The starting design is a 64-residue minibinder that lays two helices across its target, an HTH AraC/XylS-type domain-containing protein.

Target sequence: MHDFVLVVPQAPFASSVTLTLDLLTTAAKLACRVGVSPPRWRVCAVTPGSIPLGNGLQLQADTLPVRSSAHECWILPGLDIDDAGQLDVRLSQPDIPPLLAALRRHARAGGTIAGSCSSVFLLNAAGLLEGRCVTTTWWLASALRRVAPATRVEPDRMVHADGPLITAGAAMAHMDLVLYVLRQRFGERLTAMLGQALLVEQRRLQSLYMSPAMMVPENSLIALLTAHIAEVLPEPVTVGMLAARANMSTRTLNRQLNKVLGYGPQQLIQSVRLNRARLLLESGRLSVEEVTAQVGLGDSATLRRLLRRRLGLSPTQVRG

Starting binder: SMTEEEYKRRVYRQTEWFYYQLFVVHKGKPTEGQVELIQNQFMYNLRLLLKEYIKSEEEKAAAS

The first helix brings Trp17 and Tyr20 against target Trp138 and Leu313. The second rests Leu37 among target Ile222, Leu261 and Leu268, and sets Leu48 and Leu49 against target Leu279. All structures and binding effects described here are predicted by computation, not measured. Each mutant is built from, and compared with, the best design so far, called the template.

Methionine in place of Phe23 ranks about level with the template. The phenylalanine lies against target Asp82 and Trp139, whereas methionine only grazes target Asp80. The ring's contacts therefore seem to contribute little, and the template stays.

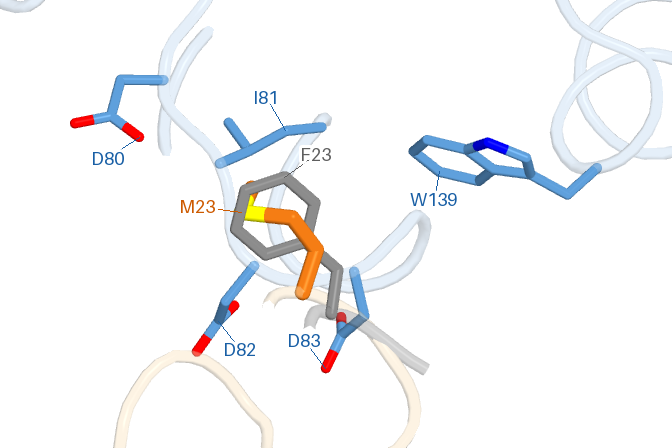
Methionine (orange) in place of Phe23 (gray), with target residues including Asp80, Asp82 and Trp139 in blue. In every panel, a dashed line is a polar contact in that particular model; some don't hold up in repeat predictions, and the text doesn't count them.

With tyrosine in place of Thr15, predicted affinity falls sharply. Threonine touches target Ala171 and Met172, while tyrosine keeps only Met172. The binder shifts, and its Trp17 loses target Trp138 and Val318. That displacement may explain the cost, and the substitution is set aside.

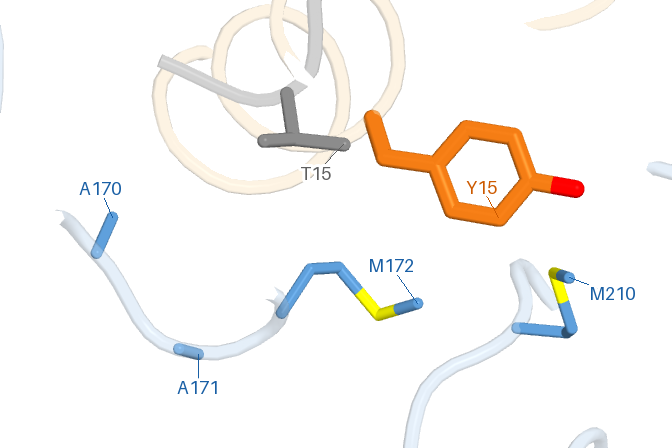
Tyrosine in place of Thr15, beside target Ala171 and Met172.

Aspartate in place of Gln21 ranks higher. The glutamine has no steady partner, but the negatively charged aspartate forms a salt bridge with target Arg278. This pairing plausibly outweighs the hydrogen bond that binder Gln14 loses to the same arginine. The mutant becomes the template.

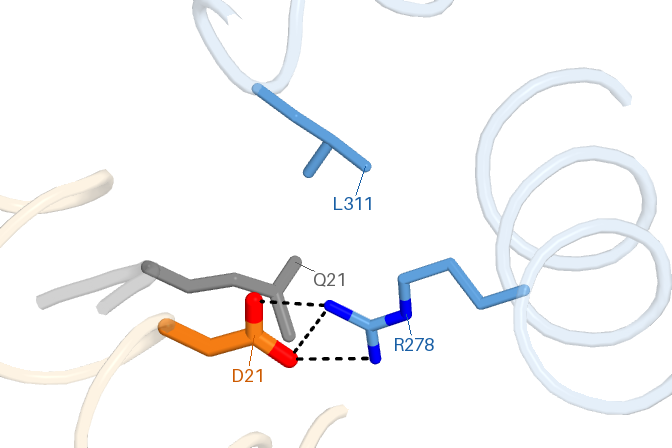
Aspartate in place of Gln21, with target Arg278 and Leu311.

The next mutant combines methionine in place of Glu6, arginine in place of Lys8, leucine in place of Phe23 and aspartate in place of Lys27. Predicted affinity is about unchanged, so none is kept. No new side chain finds a steady contact, and the binder gives up Glu6's salt bridge to target Arg285 and Phe23's contacts with target Phe13 and Tyr209. As the pose moves, a salt bridge forms between binder Arg13 and target Glu282, which may compensate.

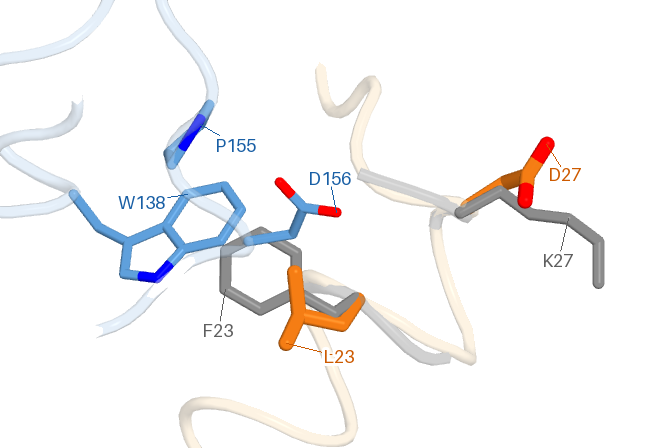
Leucine and aspartate in place of Phe23 and Lys27, with the old binder overlaid on the new pose and target Trp138, Pro155 and Asp156 shown.

Tyrosine in place of Thr15, together with alanine in place of Pro30, ranks better, and both enter the template. Position 15 touches target Met172 before and after, while position 30, in the binder's loop, has no steady contact either way, so the contacts do not explain the gain. The same tyrosine ranks far worse without Asp21 and Ala30, suggesting that its effect depends on its surroundings. Neither substitution can take the credit alone.

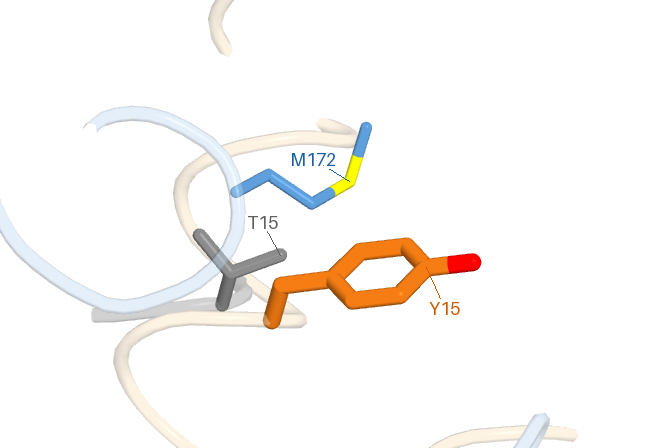
Tyrosine in place of Thr15, next to target Met172.

Methionine in place of Arg9 is expected neither to help nor to hurt. Arginine leans on target Asp156, while methionine finds no lasting partner. The binder shifts, losing some contact with target Trp138 and Leu311 but gaining a hydrogen bond from its Ser1 backbone to target Arg285. Arg9 appears dispensable, though it stays.

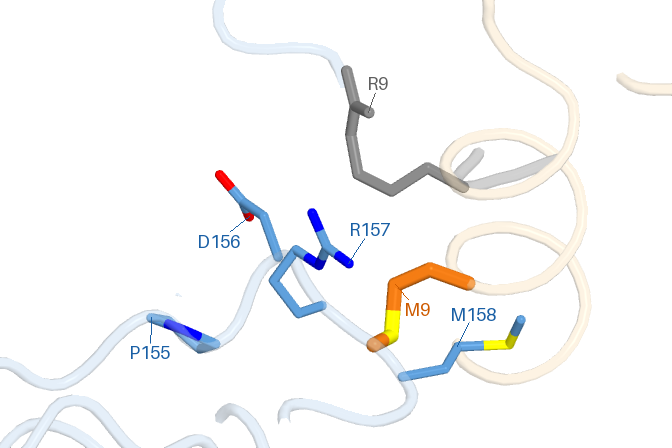
Methionine in place of Arg9, near target Asp156 and Met158.

Isoleucine in place of Gln34 leaves the ranking much the same. Glutamine hydrogen-bonds to the backbone of target Leu261. Isoleucine's side chain cannot, but it still touches that leucine and adds target Tyr263. The trade looks even, and the template keeps glutamine.

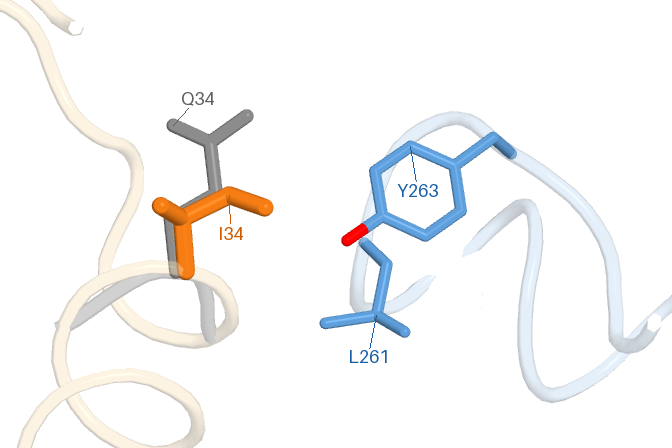
Isoleucine in place of Gln34, with target Leu261 and Tyr263.

With asparagine in place of Tyr12, predicted affinity holds roughly steady. Both touch target Met158, and asparagine adds hydrogen bonds to the backbone of target Met172 and Ala173. Elsewhere, binder Lys8 gains a salt bridge to target Asp176 as binder Lys27 loses its own to target Asp82. New hydrogen bonds need not bring a net gain, since polar groups must shed water to make them. Tyr12 remains.

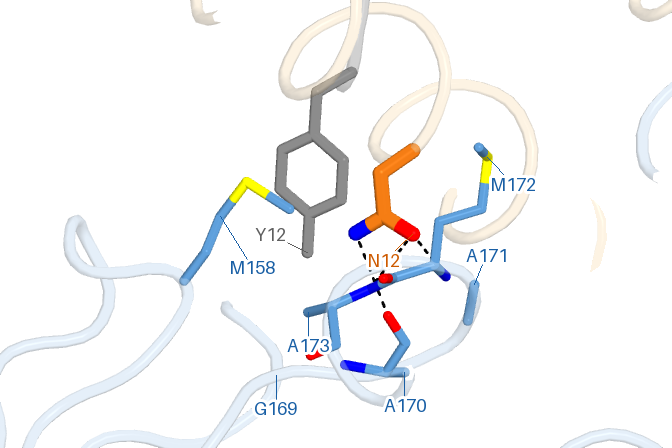
Asparagine in place of Tyr12, among target Met158, Met172 and Ala173.

A mutant with tyrosine in place of Arg9, leucine in place of Tyr15, histidine in place of Phe23 and isoleucine in place of Leu37 ranks far lower and is dropped. Positions 15 and 37 keep their partners, position 9 moves from target Asp156 to Met158, and histidine only brushes target Phe13. The binder also shifts, separating its Tyr19 from target Ala171. Altered side-chain shapes may spoil the fit, but no single substitution can be blamed.

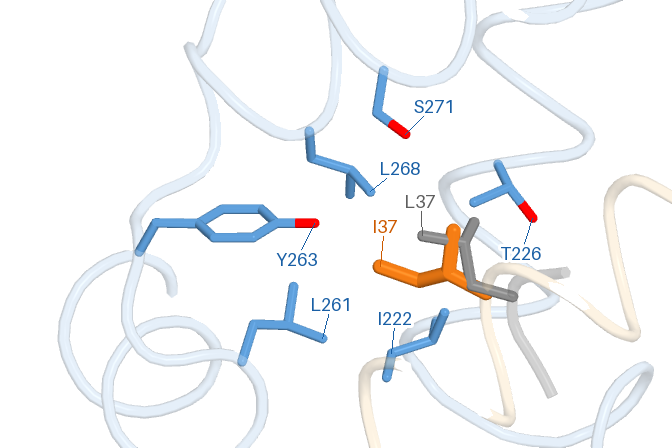
Isoleucine in place of Leu37, amid target Ile222, Leu261 and Leu268.

Another mutant has tyrosine in place of both Arg10 and Phe23, tryptophan in place of Gly33 and leucine in place of Asn40. Predicted affinity falls steeply, and the template stands. Tyr23 still meets target Phe13, and Trp33 and Leu40 both press against target Ile222. However, position 10 loses its hydrogen bond to the backbone of target Leu279, binder Glu36 leaves Ile222, and binder Glu52 loses its salt bridge to target Arg285. Lost polar bonds or crowding could be responsible.

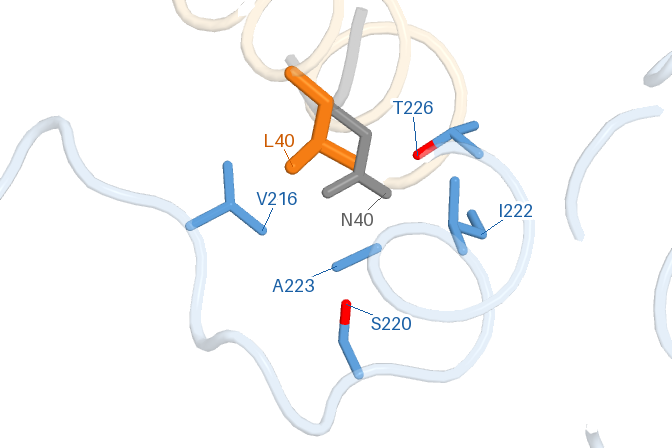
Leucine in place of Asn40, near target Ile222 and Ala223.

Alanine in place of Arg10, with histidine in place of Leu49, is expected to hurt, and neither is adopted. Alanine gives up arginine's hydrogen bond to target Leu279 and its contact with target Ser283. Histidine still touches Leu279 but offers it a more polar surface, and the pose changes. Either substitution could account for the decline.

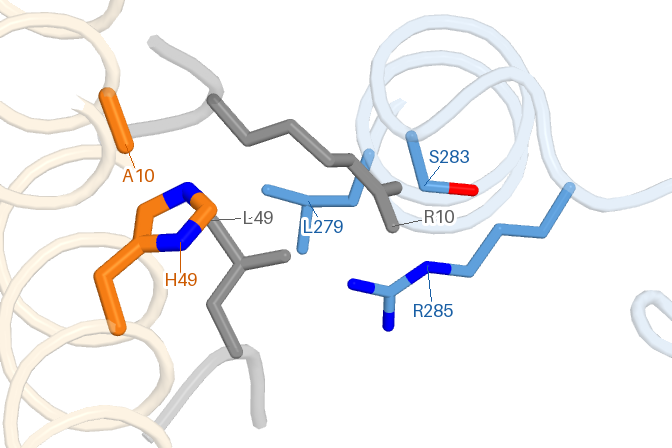
Alanine and histidine in place of Arg10 and Leu49, with target Leu279, Ser283 and Arg285.

Methionine in place of Phe18 ranks on a par with the template. The ring rests on target Pro212, whereas methionine makes no consistent contact. That interaction seems to matter little, and the template is unchanged.

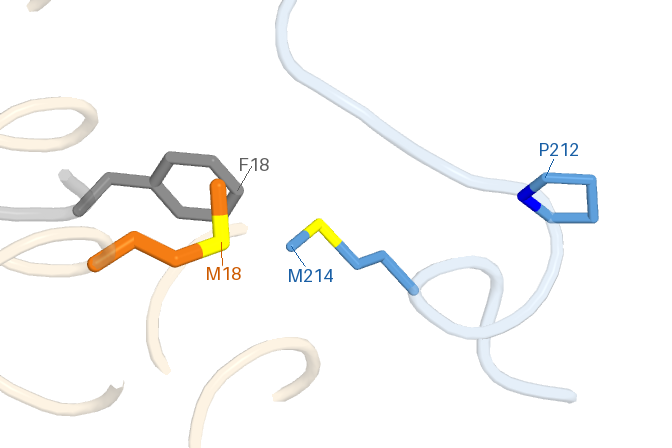
Methionine in place of Phe18, beside target Pro212 and Met214.

With glutamine in place of Glu16, phenylalanine in place of Gln41, isoleucine in place of Tyr44 and alanine in place of Lys60, predicted affinity rises, and all four are carried forward. Gln16 stays against target Trp138 but loses the hydrogen bonds to it and to target Thr137. Phe41 exchanges a hydrogen bond to the backbone of target Ser271 for broader contact with target Ser271, Val272 and Asn275. Ile44 gives up a hydrogen bond to target Arg276 and reaches target Thr226 as well as Ala230. Position 60 has no steady contact before or after. Better nonpolar packing along the second helix is a plausible cause, but no substitution is tested alone.

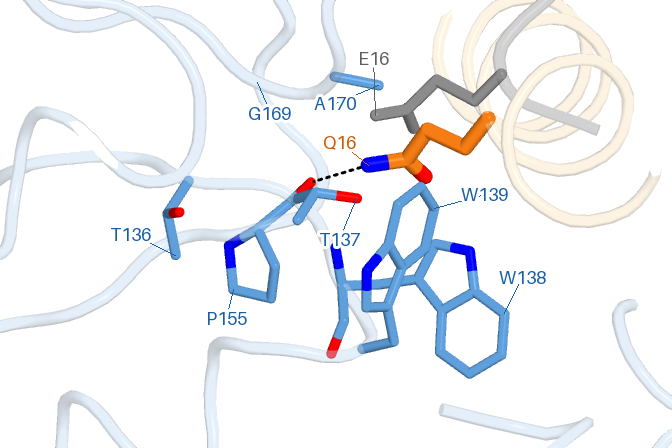
Glutamine in place of Glu16, with target Thr137 and Trp138.

Phenylalanine in place of Tyr12 makes no clear difference to the ranking and is not kept. The ring's contact moves from target Met158 to Met172. Together with the asparagine result, this suggests a tolerant position.

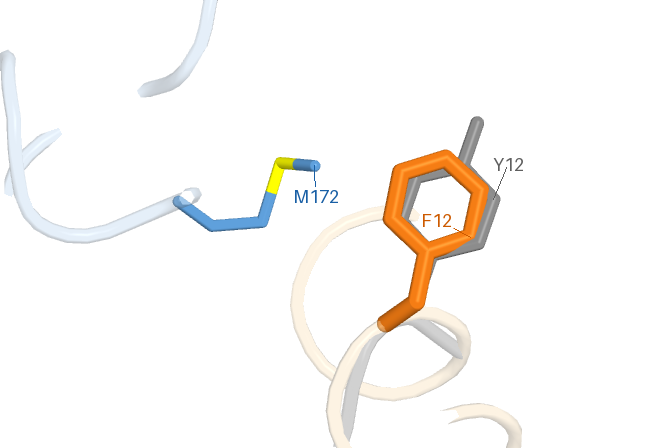
Phenylalanine in place of Tyr12 near target Met172, with the old binder overlaid on the new pose.

The best design overall carries Tyr15, Gln16, Asp21, Ala30, Phe41, Ile44 and Ala60. It ranks far higher than the starting design, and its interface is predicted with confidence.

Final binder: SMTEEEYKRRVYRQYQWFYYDLFVVHKGKATEGQVELIQNFFMINLRLLLKEYIKSEEEAAAAS

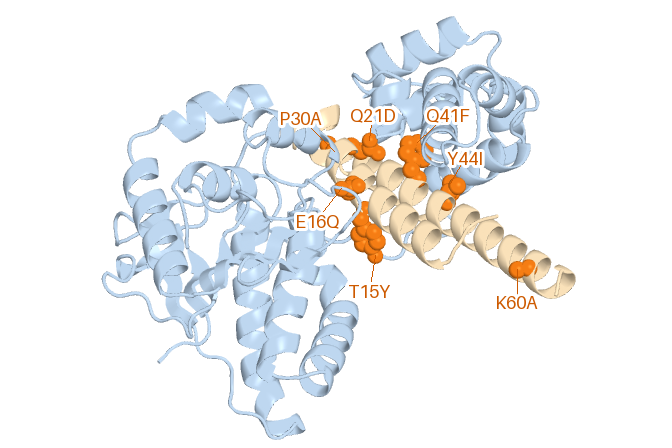
The whole final complex, with the target in pale blue, the binder in pale orange and side chains that differ from the start as orange spheres.

Against this target, the predictions favor broad nonpolar contact supported by well-placed polar groups. On the binder's first helix, aromatic Trp17, Tyr19 and Tyr20 cover the region around target Trp138 and Trp139, though none is varied here. The clearest single gain is aspartate at position 21, facing target Arg278. On the second helix, the favored design has Leu37 against target Ile222, Leu261 and Leu268, hydrophobic side chains at 41 and 44 toward target Val272 and Ala230, and leucines at 48 and 49 over target Leu279. Binder positions 9, 12, 18, 23 and 34 tolerate the single substitutions tried.

The predictions caution against removing Arg10, making Leu49 polar, or adding bulk at Gly33 and Asn40, although each warning comes from combined substitutions. They also favor tyrosine at position 15 only in the company of Asp21 and Ala30, so a side chain there is best judged by how the whole binder sits.